The most distinctive residue of this site is a cysteine, the only one in the whole target, set among mostly greasy side chains on a helical surface, with an arginine right beside it. The target is an Hpt domain-containing protein from Lachnospiraceae, and the sequence shown may be just one domain of it. Hpt domains typically pass phosphoryl groups along bacterial signalling chains.

Target sequence: MGVFIDKLEAYGADTEVGLARFAGDEGLYERCFYMLIDDENFATLQEAVAAKKYDEAFSAAHALKGVVGNLELAPLYQAVSVAVESLRASKLDNIEAEVAKVAEEYEKIKAL

The binder is a nanobody, a single antibody domain that reaches its target mainly through three loops, CDR1, CDR2 and CDR3.

Starting binder sequence: QVQLVEYGGGSVQAGGYLRLSCVASGSTFSILLMGWYRQAPGKERELVASITNKGSTAYADSVKGRFTISRDNAKNTVYLQMNSLKPEDTAVYYCAALAMDGVITLYWGQGTQVTVSS

Computed backbone of the complex, before any changes:
């Protein structure tokens, strides 16, 4: 078990499920993490919510949810899922706060 | 679904060379990474070389300087040029592709035998 897996566990990722998705190859998991973590969908989500373009915001949030779910980044996945469901239901009263929570979790991931 | 077919395995003497190829089909989308793993008898499968969709490569320490991975996107094909082969390179070589179509899935070829004799 390497340094990368230890960092993900400390964050709260489900590393057992994540490793299984990558055939137990820690190096492959790590490489996929770095390929996907600079996901343009996060910036798109922030911009779309700021511009009140909520169809675009939903598309970006939904795509981001898929990426972070595939990487088993549970706290970030939970934050993105809240935003996705609010956008899906057009319940926008708290959408800016929900996207701020996504940003908070995303910064934790980038600091690993 | 992604289907992978390996070509180019065989037997050579130490110091020789082989070129493996792997053709991917059935993919509608994002192949994030293709690569080669190998498994020798009694050993775990190990990464040999991989190449991402942006061209970034990685190699096992045991093959650096001897093996080169490359790709031809027009043909959906990845190649492994294996030079200066050693008996310890003897293994079944598997093509692998990491593809994302909503869910990330690792696809495997059936493998091709490479045998390097002294």

Residues are numbered sequentially along each chain, not by an antibody scheme. Every structure and every verdict on binding below is a computer prediction, not a laboratory measurement.

In the starting model, the binder's CDR3 supplies most of the greasy contact. Its Leu98 covers the target's Phe22, Leu28 and Cys32, Met100 leans on Val67, Ile104 sits against Phe22 and Asn70, and Leu106 meets Leu28. From CDR1, Leu33 also rests on Leu28. In CDR2, Ser50 hydrogen-bonds to the target's Arg31 and Thr52 touches Met35. The framework residue Tyr37 hydrogen-bonds to Asp25. Each step below swaps one or more binder residues in the parent sequence, meaning the best design so far. Try to guess each answer before reading on.

Rate the swaps serine 50 to threonine and serine 56 to aspartate in CDR2, with leucine 98 to methionine in CDR3: do they help, hurt, or leave binding unchanged? Neutral, by prediction, so the parent sequence stays as it was. Thr50 keeps the hydrogen bond to the target's Arg31, and residue 56 still bonds to that arginine through its own backbone, which does not depend on the side chain. Met98 holds on to Phe22 and Cys32 but lets go of Leu28, while the binder's Leu106 picks up Phe22 and Ala23. The likely reason for the even result is that each new side chain is close enough in size or polarity to do much the same job.

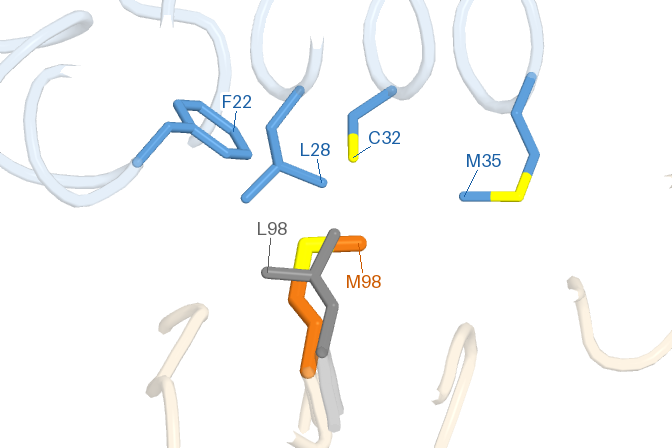
Leucine 98 to methionine, with the old side chain in gray, the new one in orange and the target's Phe22, Leu28, Cys32 and Met35 in blue. Here and below, any dashes link polar atoms that lie close in one sampled model; a bond that most other predictions lack is treated as absent in the text.

Is the variant with alanine 58 to glutamine in CDR2 and methionine 100 to alanine in CDR3 worse at binding than the parent sequence? Yes, it is predicted to be worse, and neither swap is kept. Ala58 only grazed the target's Arg31, whereas Gln58 packs against it and hydrogen-bonds to it. At the other end of the site, Met100 had leaned on Val67, and Ala100 reaches nothing steadily. Perhaps the small alanine gives up more greasy contact than the glutamine wins back, though the two swaps were not tested apart.

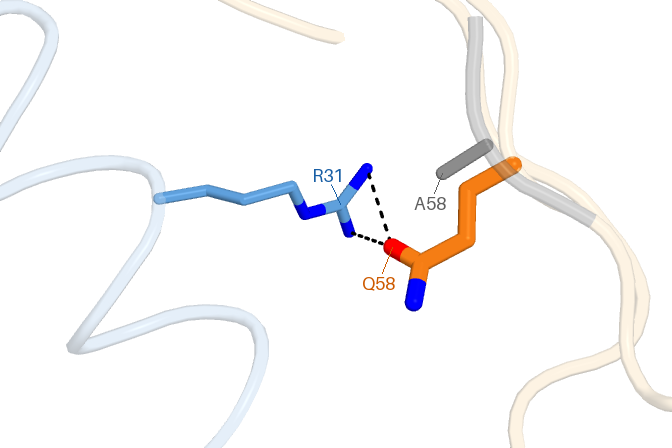
Alanine 58 to glutamine, beside the target's Arg31.

Does serine 56 to aspartate in CDR2, now on its own, favour binding or disfavour it? Neither, it seems: the prediction is about level, and the parent sequence keeps its serine. The backbone hydrogen bond from residue 56 to the target's Arg31 is no longer seen, and the new acidic side chain makes no lasting contact of its own. Elsewhere, the binder's Leu32 settles against Met35. An acid near an arginine sounds attractive, but here the opposite charges apparently do not meet closely enough to matter.

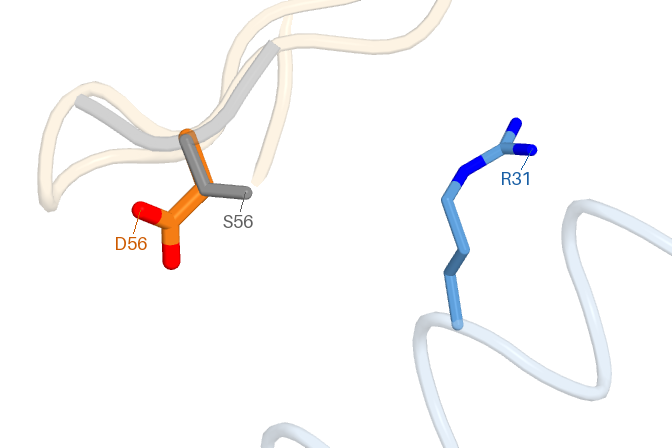
Serine 56 to aspartate, beside the target's Arg31.

Could you say whether isoleucine 104 to aspartate, in CDR3, is likely to hurt the interaction with the target? Yes, it is expected to hurt it badly, and the isoleucine stays. Ile104 lies against the target's Phe22 and Asn70, and its backbone also hydrogen-bonds to Asn70. With Asp104 the model no longer settles on a reliable way for the two proteins to dock, so there are no new contacts to read. The probable cause is a negative charge placed where a greasy side chain had been buried.

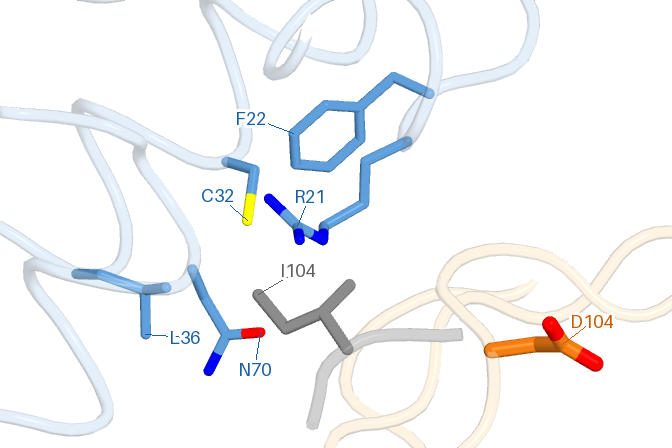
Isoleucine 104 to aspartate, laid onto the parent's pose, with the target's Arg21, Phe22, Cys32, Leu36 and Asn70.

Rate leucine 32 to valine and leucine 33 to isoleucine in CDR1, combined with glycine 102 to alanine in CDR3: helpful, harmful, or neutral? Harmful, and by a wide margin in the prediction, so all three are dropped. In the parent sequence Leu32 lightly brushes the target's Cys32, Met35 and Leu36, Leu33 rests on Leu28, and the backbone of Gly102 hydrogen-bonds to Asn70. The variant gives no trustworthy docked arrangement. All three swaps are modest in size and stay nonpolar, so the known contacts do not explain so large a drop, nor show which swap is responsible.

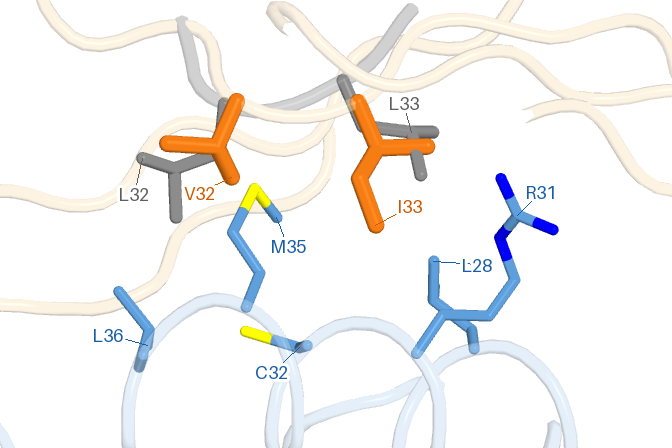
Leucine 32 to valine and leucine 33 to isoleucine, with the target's Leu28, Arg31, Cys32, Met35 and Leu36.

Is the variant with leucine 98 to phenylalanine, in CDR3, worse at binding than the parent sequence? Yes, it is modelled as worse, and Leu98 remains. Phe98 still covers the target's Phe22 and Leu28 but loses Cys32. The binder's Leu106 also comes away from Leu28, although Leu32 gains Met35. The aromatic ring is bulkier than leucine and probably fits this spot less neatly, pushing its neighbour aside.

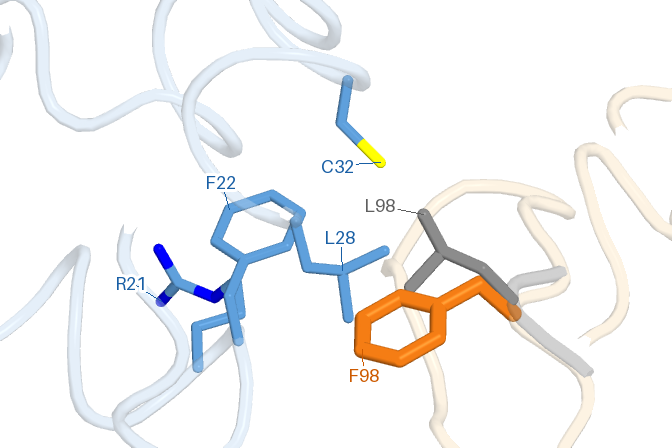
Leucine 98 to phenylalanine, with the target's Arg21, Phe22, Leu28 and Cys32.

Do leucine 33 to serine in CDR1 and valine 103 to leucine and isoleucine 104 to tyrosine in CDR3 favour binding or disfavour it? They disfavour it strongly, according to the prediction, and none is carried forward. Leu33 had rested on the target's Leu28, Val103 had skimmed Asn70, and Ile104 had held Phe22 and Asn70. No dependable docked pose is left to compare. Serine is polar where leucine was greasy, and tyrosine is much larger than isoleucine, so either could be at fault, but the three swaps cannot be separated here.

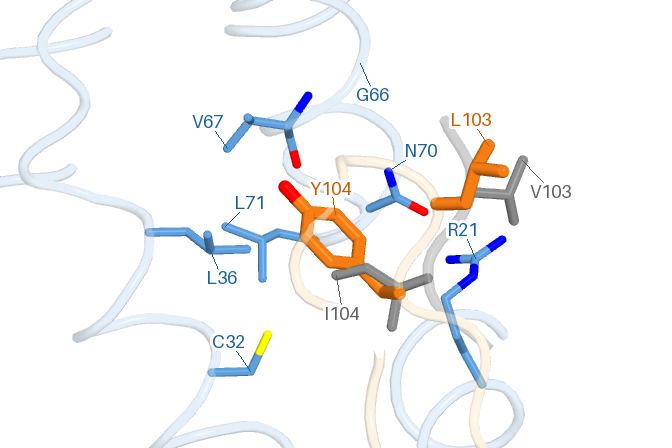
Valine 103 to leucine and isoleucine 104 to tyrosine, laid onto the parent's pose, with the target's Arg21, Cys32, Leu36, Gly66, Val67, Asn70 and Leu71.

Is leucine 33 to arginine, in CDR1, likely to hurt the interaction with the target? Yes, it very likely does, with a large predicted loss, and Leu33 stays. That leucine sits on the target's Leu28, one greasy side chain against another. Once it becomes Arg33, the model finds no arrangement it can stand behind. This is a single swap, so the loss belongs to it, and the likely trouble is a long, charged side chain in a place that suits a nonpolar one.

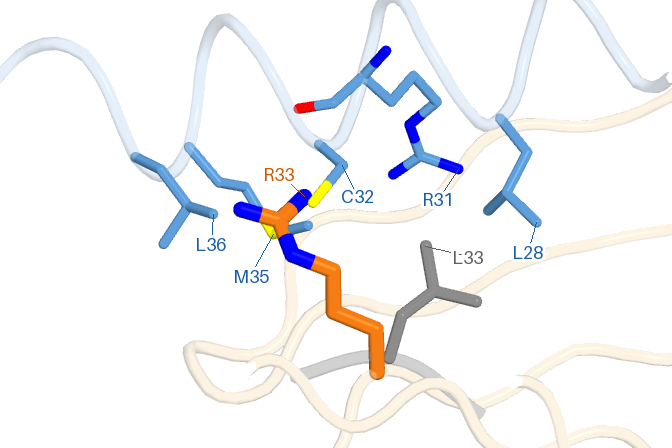
Leucine 33 to arginine, laid onto the parent's pose, with the target's Leu28, Arg31, Cys32, Met35 and Leu36.

Rate serine 50 to tryptophan in CDR2 together with leucine 106 to phenylalanine in CDR3: do they help, hurt, or do nothing? They hurt, and the predicted loss is large, so the parent sequence is unchanged. Ser50 had hydrogen-bonded to the target's Arg31, and Leu106 had packed against Leu28. The docked pose of the variant cannot be relied on. Both swaps bring in bigger, aromatic side chains, so crowding is a fair suspicion, but which of them does the harm remains open.

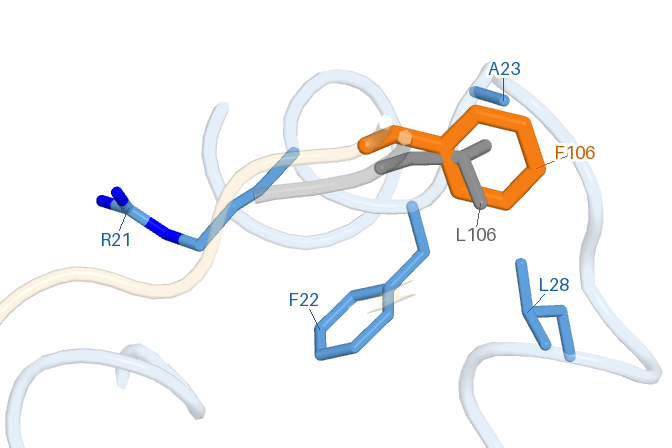
Leucine 106 to phenylalanine, with the target's Arg21, Phe22, Ala23 and Leu28.

Is the variant with leucine 33 to valine in CDR1, alanine 58 to tyrosine in CDR2 and isoleucine 104 to aspartate in CDR3 worse at binding than the parent sequence? Yes, much worse by prediction, and all three are set aside. The contacts at stake are Leu33 on the target's Leu28, the light touch of Ala58 on Arg31, and the hold of Ile104 on Phe22 and Asn70. Again the model offers no believable complex. Asp104 alone already led to a large predicted loss, so its buried charge is probably enough to account for this one, which leaves Val33 and Tyr58 unjudged.

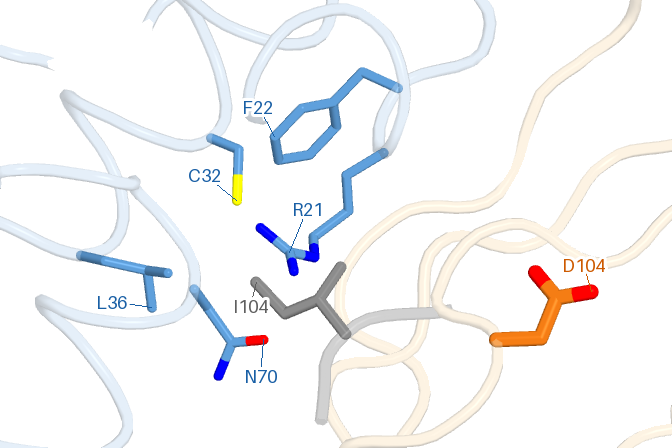
Isoleucine 104 to aspartate, laid onto the parent's pose, with the target's Arg21, Phe22, Cys32, Leu36 and Asn70.

Do asparagine 53 to serine in CDR2 and methionine 100 to tyrosine in CDR3 favour binding or disfavour it? They favour it, the prediction says, and both swaps join the parent sequence. Met100 had touched only the target's Val67. Tyr100 packs on Leu36, Val67 and Asn70, and its side chain hydrogen-bonds to the backbone of Val67. The binder's Leu32 also gains Met35, while the backbone bond from Ser56 to Arg31 disappears. Residue 53 has no steady contact before or after, so the tyrosine, both aromatic and able to hydrogen-bond, is the likelier source of the gain, though it was not tested alone.

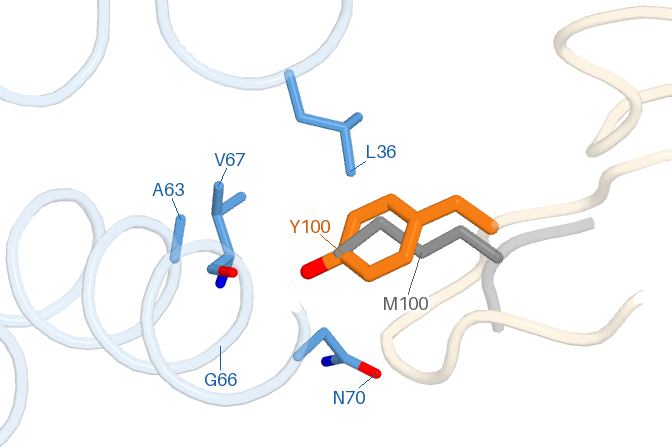
Methionine 100 to tyrosine, with the target's Leu36, Ala63, Gly66, Val67 and Asn70.

Could you say whether serine 50 to threonine and serine 56 to alanine, both in CDR2, are likely to hurt the interaction with the target? Yes, they are expected to hurt it a great deal, and both serines stay. Yet the contacts hardly move: Thr50 keeps the hydrogen bond to the target's Arg31, and Ala56 merely loses the faint touch that Ser56 had on the same arginine. That does not explain so large a drop. Thr50 was also part of an earlier trio predicted to be neutral, which casts some suspicion on Ala56 without proving it.

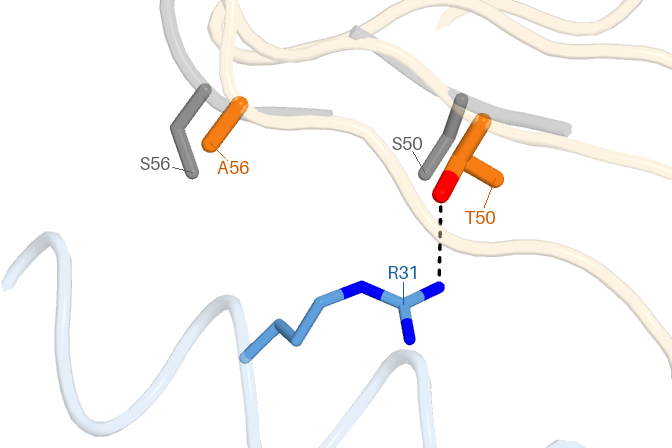
Serine 50 to threonine and serine 56 to alanine, beside the target's Arg31.

Rate leucine 33 to serine in CDR1 with serine 50 to phenylalanine and serine 56 to alanine in CDR2: helpful, harmful, or neutral? Harmful, with a large predicted loss, and nothing is carried forward. In the parent sequence Leu33 now packs on both Leu28 and Met35 of the target, Ser50 hydrogen-bonds to Arg31, and Ser56 just grazes that arginine. The variant yields no docking the model can vouch for. Swapping a greasy residue for a polar one at 33, and a small polar one for a large greasy one at 50, inverts the chemistry at both places, which may be the reason, but the swaps cannot be told apart.

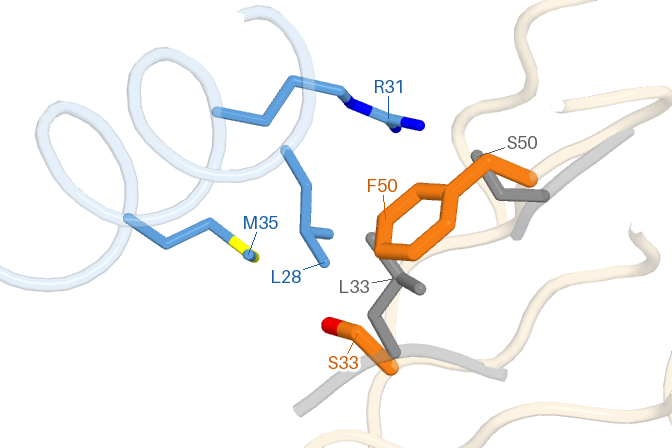
Leucine 33 to serine and serine 50 to phenylalanine, laid onto the parent's pose, with the target's Leu28, Arg31 and Met35.

Is the variant with valine 103 to asparagine, in CDR3, worse at binding than the parent sequence? No, it is predicted to be better, and Asn103 becomes part of the parent sequence. The contact list gives little help, since both Val103 and Asn103 only skim the target's Asn70. One plausible reading is that a polar side chain is more at ease than a greasy one beside the polar Asn70. As a single swap, it can take the credit for the predicted gain, even if the cause is uncertain.

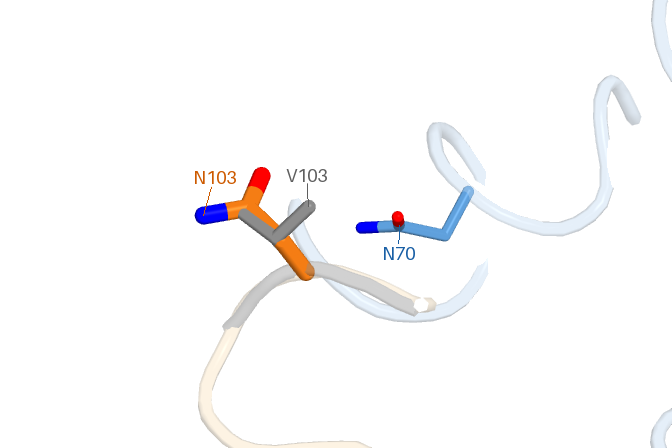
Valine 103 to asparagine, beside the target's Asn70.

Do leucine 32 to glutamate and leucine 33 to valine in CDR1, with alanine 99 to serine in CDR3, favour binding or disfavour it? They favour it in the prediction, and all three enter the parent sequence. Glu32 still packs on the target's Met35 but gives up Leu36, and Val33 keeps Leu28 but gives up Met35. Residue 99 touches nothing steadily either way. Around them the interface rearranges: Ser50 loses its hydrogen bond to Arg31 while Thr52 packs on that arginine, Leu47 reaches Asp25, and Tyr100 trades Leu36 and Asn70 for Met35. The negative charge of Glu32 may suit a site containing Arg31, but no direct contact between them is seen, and the gain belongs to the trio.

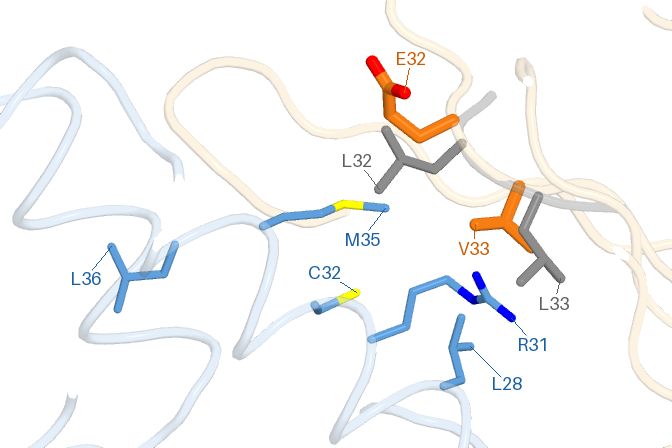
Leucine 32 to glutamate and leucine 33 to valine, with the target's Leu28, Arg31, Cys32, Met35 and Leu36.

Is tyrosine 100 to leucine, in CDR3, likely to hurt the interaction with the target? Yes, severely, if the prediction holds, and Tyr100 stays. In the parent sequence it now packs on the target's Met35, Asp39 and Val67 and hydrogen-bonds to Asp39. Leu100 touches Cys32 and Met35 instead, and the whole nanobody is modelled in a different position on the target. Leucine is greasy but has neither an aromatic ring nor a polar group, so it cannot replace the hydrogen bond, which is the likeliest reason for the loss.

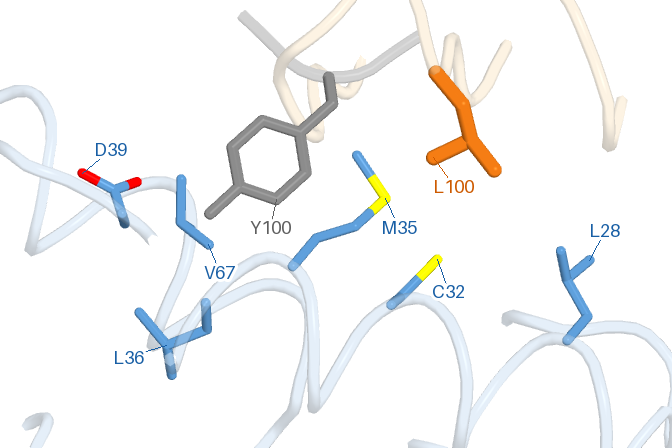
Tyrosine 100 to leucine, with the target's Leu28, Cys32, Met35, Leu36, Asp39 and Val67.

Rate threonine 52 to aspartate in CDR2 with tyrosine 100 to leucine and leucine 106 to isoleucine in CDR3: do they help, hurt, or make no difference? They hurt, again with a large predicted loss, and the parent sequence stands. Thr52 had packed on the target's Arg31, Tyr100 had held Met35, Asp39 and Val67, and Leu106 had covered Phe22 and Leu28. No credible pose comes out of the model. Losing Tyr100 was already very costly by itself, so it probably accounts for much of this result, and Asp52 and Ile106 cannot be judged from it.

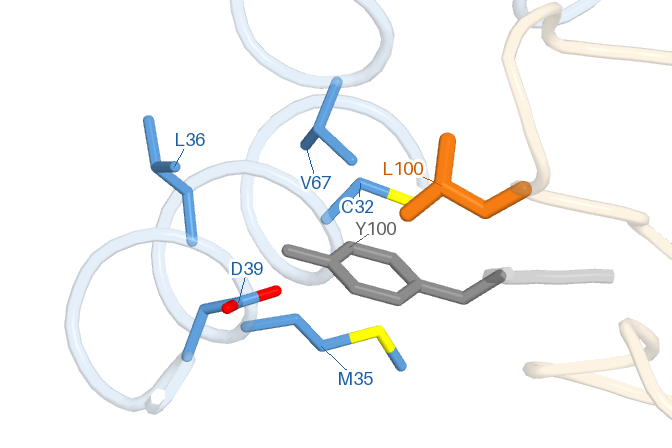
Tyrosine 100 to leucine, with the target's Cys32, Met35, Leu36, Asp39 and Val67.

The best design overall is therefore the parent sequence as it now stands. It differs from the start by glutamate at 32, valine at 33, serine at 53, serine at 99, tyrosine at 100 and asparagine at 103, and it is predicted to bind far better than the starting design.

Final binder sequence: QVQLVEYGGGSVQAGGYLRLSCVASGSTFSIEVMGWYRQAPGKERELVASITSKGSTAYADSVKGRFTISRDNAKNTVYLQMNSLKPEDTAVYYCAALSYDGNITLYWGQGTQVTVSS

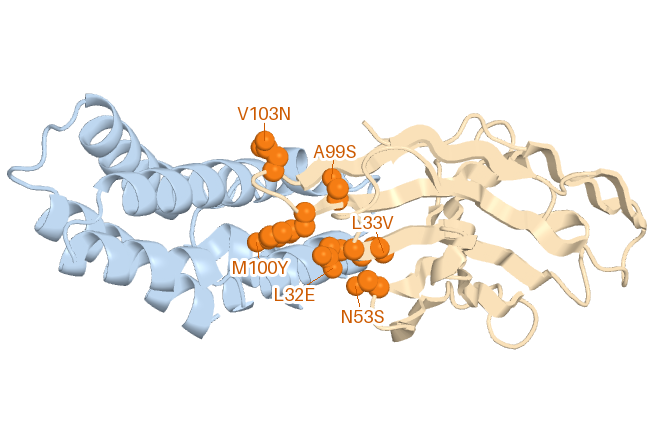
The whole final complex, with the target in pale blue, the binder in pale orange, and the side chains that differ from the start as orange spheres.

What does this target want from a binder? The predictions favor a greasy CDR3 core with one well-placed tyrosine. Position 104 calls for a nonpolar side chain: in the final model Ile104 packs on the target's Phe22, Cys32, Val67, Asn70 and Leu71, and aspartate there is very costly on its own. Position 98 favors leucine over the bulkier phenylalanine, while methionine was tolerated in company. Leu106 covers Phe22 and Leu28, but its replacements were only tried alongside other swaps, so its needs are less certain.

Position 100 favors tyrosine, which combines an aromatic ring with hydrogen bonding. Leucine there is strongly disfavored, and alanine was part of a losing pair. Position 103, at the edge near the target's Asn70, favors polar asparagine over valine.

In CDR1, position 33 favors a modest nonpolar side chain against Leu28. Valine belongs to the winning trio, arginine is strongly disfavored, and serine appeared only in losing sets. Glutamate at 32 looks acceptable and perhaps useful, but it was never tested alone.

Around the target's Arg31, the predictions lean towards small, polar CDR2 residues. Large aromatic residues at 50 and alanine at 56 appeared only in losing combinations, so caution is wiser than a firm rule. Extra contact with that arginine is no guarantee either: Gln58 gained it in a pair that was predicted to be worse. The framework residues Tyr37 and Leu47 at Asp25, and Trp108 at Ala23, also touch the target in the final model, but no swap tested them. Above all, avoid putting charge into the greasy centre, and avoid trading away the tyrosine at 100.